# Designing a minibinder against an oxidoreductase

Target oxidoreductase: MASTIYDAVGGLPALVRLAHAWHERSLSDPVVAHAFSHGYHPDHTRRLAAYWAEALGGPALYTASVTTESHVVRLHSGNGEHREMDERAVACFESALDDVGLDAEPDLREALVRYFTWATAYMATYHGSADEVPDGLTVPKWSWDGLVGGTDSRPGRPQPQ

Starting binder: MESERERRKRELIVMILARAERALEIFPDGEFAEFLRTTAITQIRLVLQGKDPYGKDFSNLSF

Predicted structure:
Amino acid sequence: MASTIYDAVGGLPALVRLAHAWHERSLSDPVVAHAFSHGYHPDHTRRLAAYWAEALGGPALYTASVTTESHVVRLHSGNGEHREMDERAVACFESALDDVGLDAEPDLREALVRYFTWATAYMATYHGSADEVPDGLTVPKWSWDGLVGGTDSRPGRPQPQ
Amino acid sequence: MESERERRKRELIVMILARAERALEIFPDGEFAEFLRTTAITQIRLVLQGKDPYGKDFSNLSF
Repeated sequence: MASTIYDAVGGLPALVRLAHAWHERSLSDPVVAHAFSHGYHPDHTRRLAAYWAEALGGPALYTASVTTESHVVRLHSGNGEHREMDERAVACFESALDDVGLDAEPDLREALVRYFTWATAYMATYHGSADEVPDGLTVPKWSWDGLVGGTDSRPGRPQPQ
Repeated sequence: MESERERRKRELIVMILARAERALEIFPDGEFAEFLRTTAITQIRLVLQGKDPYGKDFSNLSF
């Protein structure tokens, strides 16, 4: 077993393929596609892959080049509760894992489903208002054992910089 | 004479380039460097179009 989920999945190229597969599944689901109703960033899938790389034990490409964790959480915040969309987004992710052949890697597939399910809930933490999102959040790190340093009840808690 | 709007675009582009240069010092080669360069180019194109280079004008599932 590779030491990180990032290495086990095949690194950034594999995560780009996964992000593309999830995006295609999401655009085909009538509920999840609503999240893209105002368009999406032209680099959305590459940026998502870089975010996953950073979260899953790979290089910190996202925060070095794109934006901060606090900004990402704000982009996902203030939209009210959207439980059905979140559940369907997770189902789209499960289908995307199979699209890229990870049904042949059941332990890795399970780890990725756990991560994405947790991450979806985490991004909804401030569903009531983006103004409540604290500055200084760091990208939560996820390992084979789950959230790194997750003895706290709240993932992604700000770290002193 | 450069307008205030044009000045703000130029200053933002300079900041995007400076961040990309710093990131390329950390990740200088291969697919990581390719990601960093492509990211900066896209950010600059958005600035020139009058759009937010970090994507806040886009969907709830933005990254």

Every structure and outcome below comes from computation, and none has been measured in the laboratory.

## The second helix and the tail loop

Is the Q43D+L61A variant predicted to be a better binder than the starting sequence?

Result: Yes, predicted far better. On the binder's second helix, Q43 hydrogen-bonds to the backbone of target S65, whereas D43 hydrogen-bonds to target H41 and forms a salt bridge with target R47. In the tail, L61 rests against target W22, A35 and F36, and A61 keeps only F36. The new charge pair is a plausible source of the gain, though neither mutation is tested alone. This variant becomes the parent sequence, on which further mutations are made and judged.

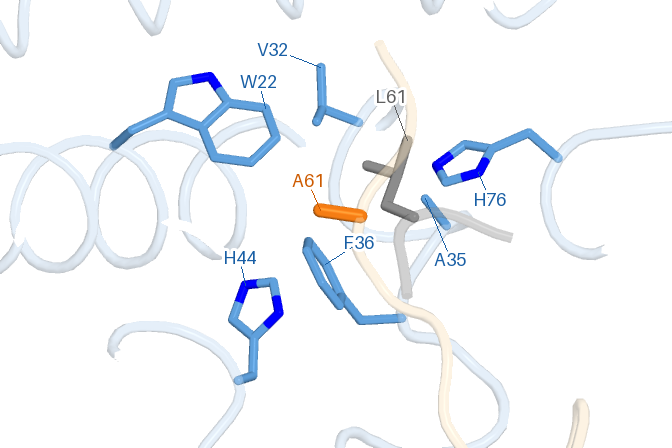
L61A, with the old side chain in gray, the new one in orange, and target residues including W22, A35 and F36 in blue. Each close-up shows one of several predicted models, with close polar atoms joined by dashes; the description keeps to bonds found in a majority of the models.

Is the D43Y+S62L variant expected to hold onto the target as well as the parent sequence?

Result: No, it is predicted to hold on far less well. Binder Y43 lies against target H41 but gives up the hydrogen bond and salt bridge, and binder T42 loses its hydrogen bond to target D43. Binder position 62 only grazes target H76 either way, so the lost carboxylate is the likelier cause.

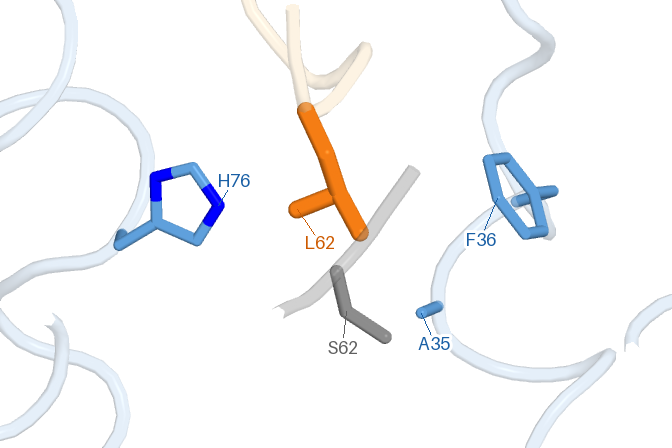
S62L near target A35, F36 and H76, with the old binder laid onto the new pose.

Might the P53T variant be expected to bind the target more poorly?

Result: Yes, poorer binding is expected. Both residues make a backbone hydrogen bond to target R47, but neighboring binder Y54 loses its backbone bond to target H71. Proline restricts the backbone and may hold this loop in a useful shape.

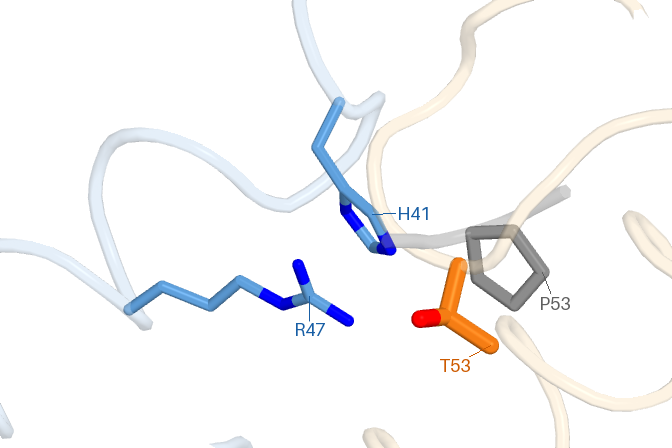
P53T beside target H41 and R47.

## The first helix and the tail loop

Should R19D+Y54F be considered a gain-of-binding variant?

Result: No, it is predicted to lose binding. On the binder's first helix, R19 lies against target A64 and S65 and hydrogen-bonds to the backbone of S65 and V66. The short, acidic D19 scarcely reaches A64. Binder F54 keeps the backbone bond to target H71 but loses tyrosine's contact with V66. Either loss could contribute.

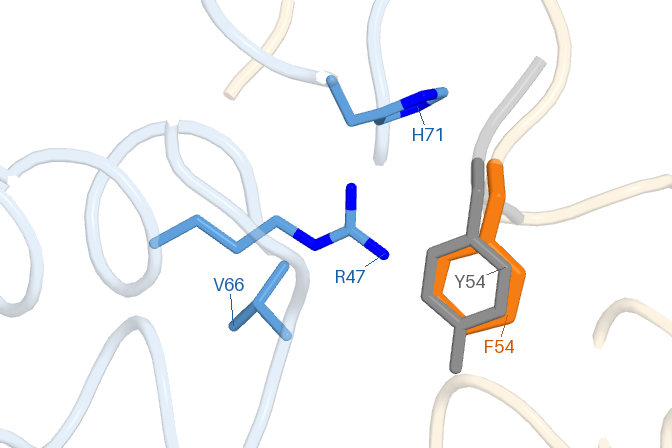
Y54F among target R47, V66 and H71.

Is the R19E+A23G+K56R variant predicted to be the better binder here?

Result: No, predicted far worse. Binder E19 loses arginine's hydrogen bonds and only brushes target T63 and A64, while G23 lacks the methyl group that rested on A64. Binder K56 skims target R74, L75 and S77, and R56 finds no lasting partner. A loosened first helix is a reasonable explanation.

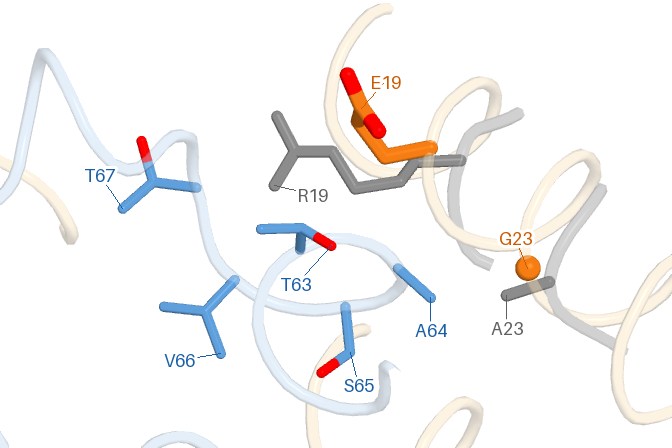
R19E+A23G facing the target stretch from T63 to T67.

Is the R19L+F32W+S59H variant expected to hold onto the target as well as before?

Result: No, its predicted hold is far weaker, and it cannot be placed reliably on the target. Besides replacing R19, it enlarges binder F32, which sits against target L12, P59 and L61, and binder S59, which hydrogen-bonds to the backbone of target A35 and G39. The three effects cannot be separated here.

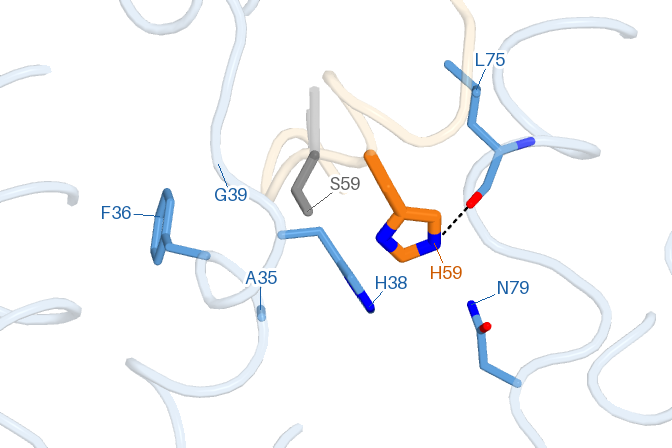
S59H with target residues including A35, F36 and G39.

Might the N60Y variant be expected to bind the target more poorly?

Result: No; it is predicted to bind better. In the binder's tail, N60 makes only glancing contact with target L75 and H76, and Y60 only with L75. Tyrosine offers more surface to bury, but these contacts do not explain the gain. N60Y joins the parent sequence.

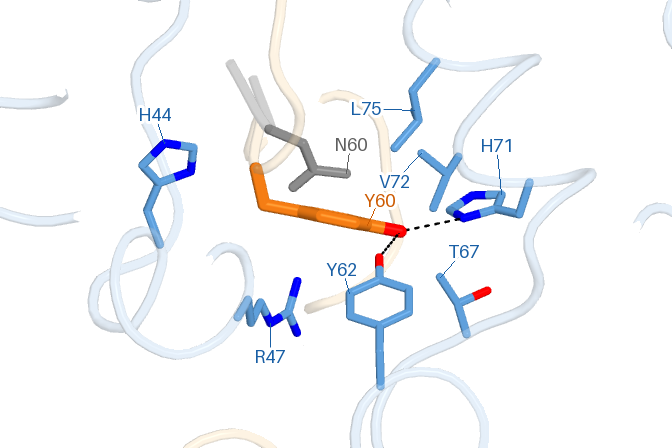
N60Y with target residues including H71, V72 and L75.

Should R19Y+P53K be considered a gain-of-binding variant?

Result: No, a large loss of binding is predicted, with no dependable bound structure. In the parent sequence, R19 hydrogen-bonds to the backbone of target V66, and the backbone of P53 bonds to target R47. Tyrosine may be a poor stand-in for arginine, and lysine could both loosen the loop and repel R47.

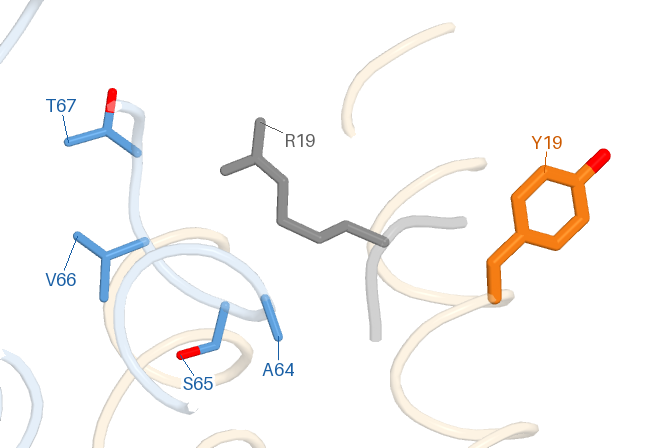
R19Y laid onto the earlier design's pose, beside target A64, S65, V66 and T67.

## Around the target's H41 to R47 stretch

Is the T42Y variant predicted to be the better binder here?

Result: No, predicted worse. On the binder's second helix, T42 touches and hydrogen-bonds to target D43. Y42 spreads across target H41, P42 and D43 but loses that bond, suggesting that a well-placed hydroxyl is worth more here than broader contact.

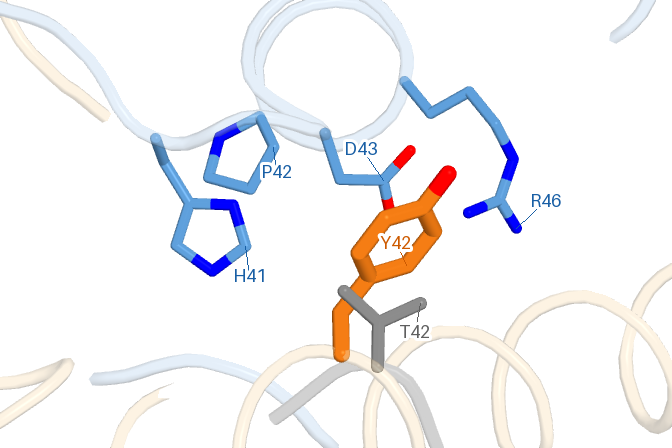
T42Y beside target H41, P42, D43 and R46.

Is the F35Q+F63K variant expected to keep as firm a hold on the target?

Result: No, it is predicted to hold on far less well, and its position is uncertain. Binder F35 lies against target R46 and A50, with a backbone hydrogen bond to R46, while binder F63 only grazes target H76. Exchanging both rings for polar side chains probably sacrifices nonpolar packing.

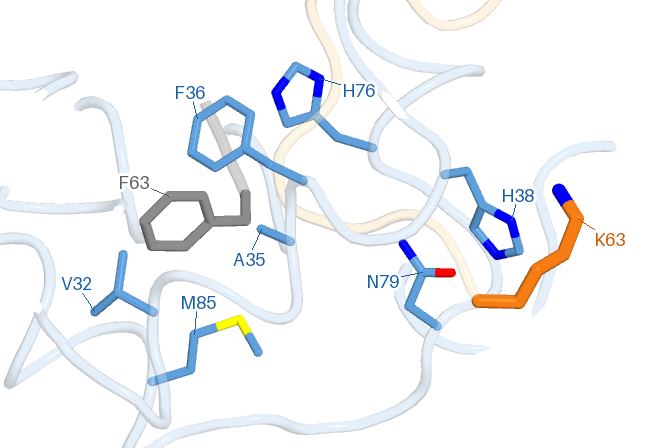
F63K laid onto the earlier design's pose, with target residues including A35, F36 and H76.

Might P53T be expected to bind more poorly now that the parent sequence carries Y60?

Result: Yes, poorer binding is again expected. The backbone bond to target R47 persists. Binder Y54 trades packing against target V66 for a hydrogen bond to its backbone and contact with T67 and H71, while binder F32 leaves target L12. These mixed changes offer no clear explanation, though proline's stiffness may again matter.

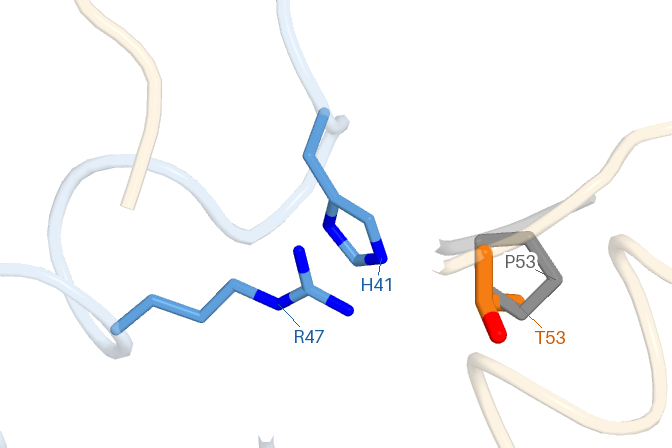
P53T near target H41 and R47.

Should T38I+P53W be considered a gain-of-binding variant?

Result: No, predicted binding falls sharply, and no reliable complex emerges. Binder T38 rests against target R46, and isoleucine removes its hydroxyl. Tryptophan puts a bulky ring in place of the proline next to target R47. The loss fits a preference for P53, although T38I may share the blame.

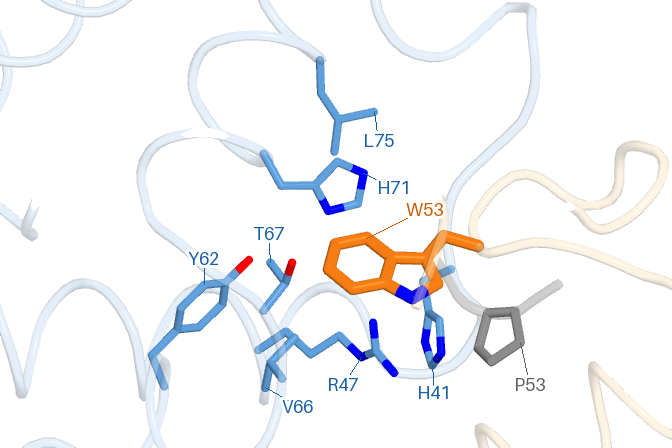
P53W with target residues including H41, R47, V66 and H71.

## The target's A64 to H76 stretch

Is the R19I+D43E+Y54R variant predicted to be the better binder here?

Result: No, predicted far worse, with no trustworthy placement. The side chain of binder I19 cannot hydrogen-bond to target V66 as arginine does. E43 lengthens the acid that paired with target H41 and R47, and R54 replaces a ring lying on target V66 with a positive charge. Any of these could be costly.

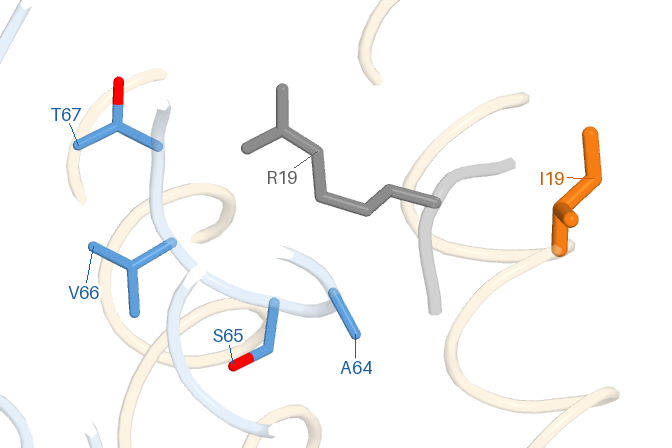
R19I laid onto the earlier design's pose, near target A64, S65, V66 and T67.

With R19L alone, is the binder expected to hold onto the target as well as before?

Result: No, it is predicted to hold on far less well, and its bound position becomes uncertain. This variant isolates binder R19, which contacts target A64 and S65 and hydrogen-bonds to the backbone of V66. Leucine presumably lacks the reach and the hydrogen-bond donors that suit this exposed backbone.

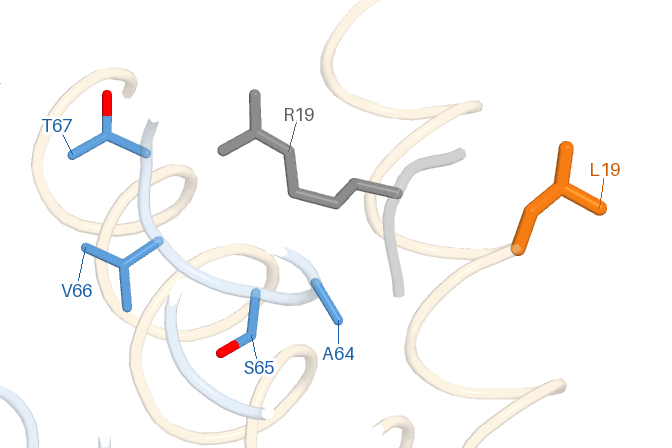
R19L laid onto the earlier design's pose, facing target A64 to T67.

Might the Y54N+Y60R variant be expected to bind the target more poorly?

Result: No; predicted binding is similar. Binder N54 stops packing against target V66 but hydrogen-bonds to its backbone and to target R47, while keeping the bond to H71. Where Y60 skimmed target L75, R60 bonds to target H76 and N79. Gains and losses may cancel, and the parent sequence stays as it is.

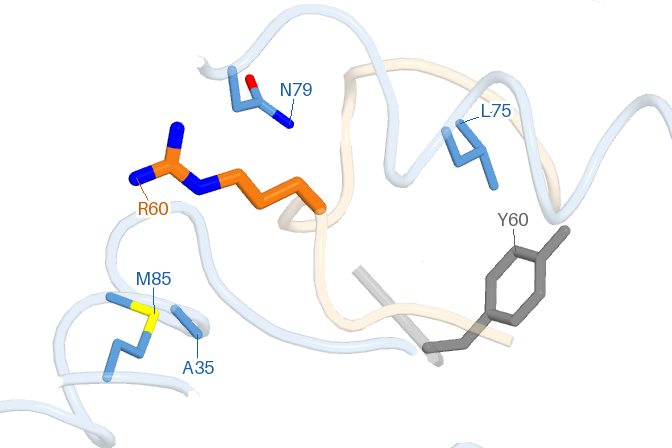
Y60R near target A35, L75, N79 and M85, with the old binder laid onto the new pose.

Should F63Y be considered a gain-of-binding variant?

Result: No, its predicted effect is about neutral. At the binder's end, F63 only brushes target H76. Y63 nestles among target L48, Y51, Y62, V72 and H76 and makes a backbone hydrogen bond to R47. The contacts do not explain why this brings no advantage, and F63 is retained.

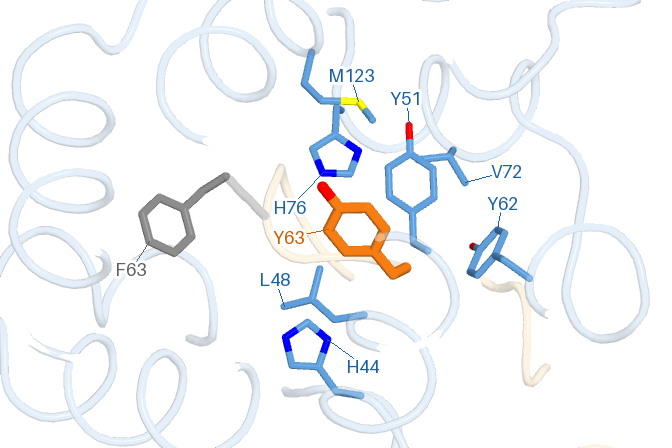
F63Y among target L48, Y51, V72 and H76, with the old binder laid onto the new pose.

## Both helices around target S65

Is the R19Q+T39Q+S62T variant predicted to be the better binder here?

Result: No, predicted far worse. Binder Q19 hydrogen-bonds to the backbone of target S65 and V66 but lacks arginine's contact with A64. Binder position 39 shifts from target S65 to R47, and position 62 moves from the edge of target H76 onto F36, Y40 and H44. Meanwhile, binder F35 and P53 lose their backbone bonds to target R46 and R47, respectively. Those losses may outweigh the new contacts.

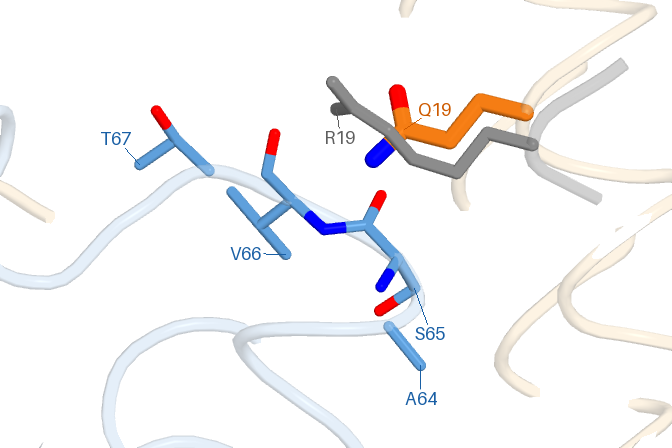
R19Q beside target A64, S65, V66 and T67.

Is the L36A+T38S+D57G variant expected to hold onto the target as well as the parent sequence?

Result: Yes, and it is predicted to hold on even better. Binder S38 hydrogen-bonds to target R46, where threonine only packed. A36 largely gives up leucine's contact with target S65, and position 57 drifts from the fringe of target H38 to that of L75 and N79. Binder F27 gains target A60, and binder F35 gains S65 and V66 while losing its backbone bond to R46. Smaller side chains may let the second helix settle more comfortably. All three mutations enter the parent sequence, their individual effects unknown.

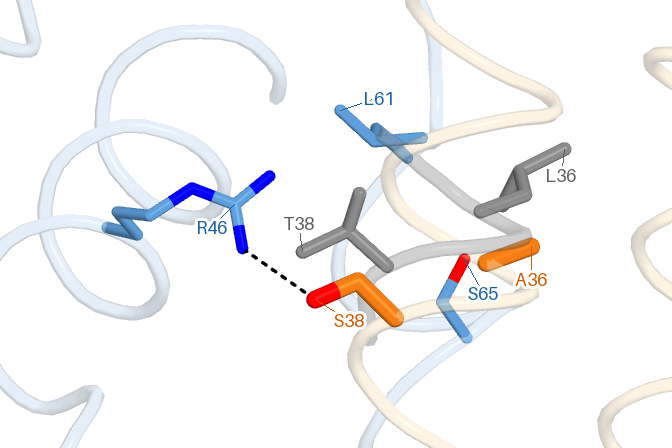
L36A+T38S with target R46, L61 and S65.

Might the A23T+I26L variant be expected to bind the target more poorly?

Result: Yes, poorer binding is expected. Binder A23 rests on target A64, whereas T23 hydrogen-bonds to the A64 backbone and to S65. Position 26 hardly meets A64 in either form. However, binder R19, F27 and Y54 lose contact with target A64, A60 and T67, respectively, so the new bonds may come at the expense of overall fit.

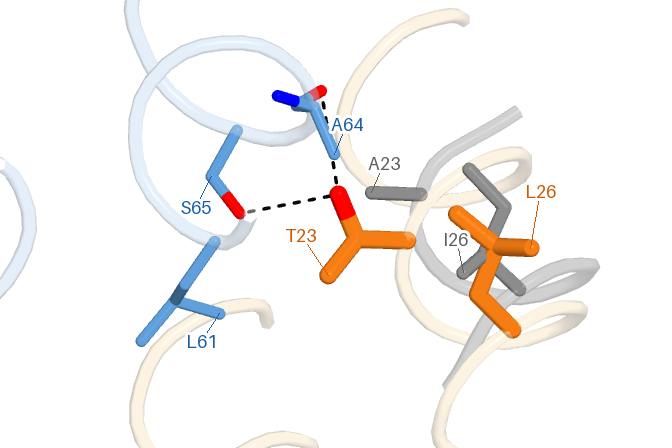
A23T+I26L beside target L61, A64 and S65.

## The whole interface

The best design carries L36A+T38S+Q43D+D57G+N60Y+L61A. It is predicted to bind far better than the start, with a confidently modelled interface.

Final binder: MESERERRKRELIVMILARAERALEIFPDGEFAEFARSTAITDIRLVLQGKDPYGKGFSYASF

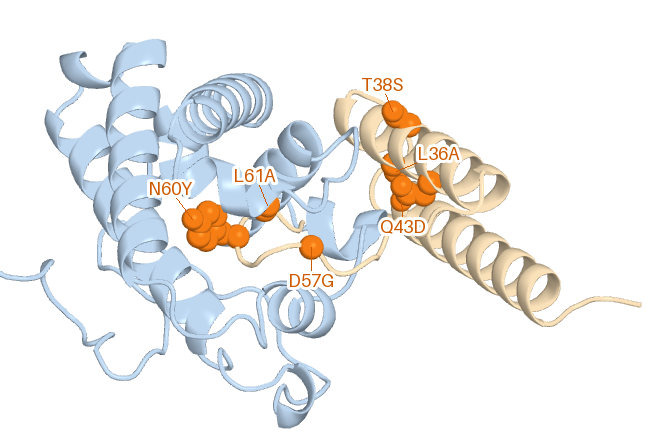
The final complex, with the target in pale blue, the binder in pale orange, and side chains that differ from the start as orange spheres.

On the binder's helices, the predictions favor arginine at 19 against the backbone of target V66, and aspartate at 43 beside target H41 and R47. Small hydroxyl side chains suit positions 38 and 42, facing target R46 and D43. Binder F27, F32 and F35 cover the nonpolar patch around target L61, with alanine at 23 and 36 nearby. Among these choices, only R19 and T42 are supported by single mutations.

In the tail, the predictions favor proline at 53 and tyrosine over asparagine at 60. In the final model, binder Y60 lies among target W22, A35, H82 and M85, although tail contacts vary between models. Position 63 accepts phenylalanine or tyrosine against target L48, Y51 and V72.

The predictions argue against replacing binder R19 or P53 and against a bulky ring at 42. Less directly, they also disfavor altering binder D43 or exchanging the interface phenylalanines for polar residues.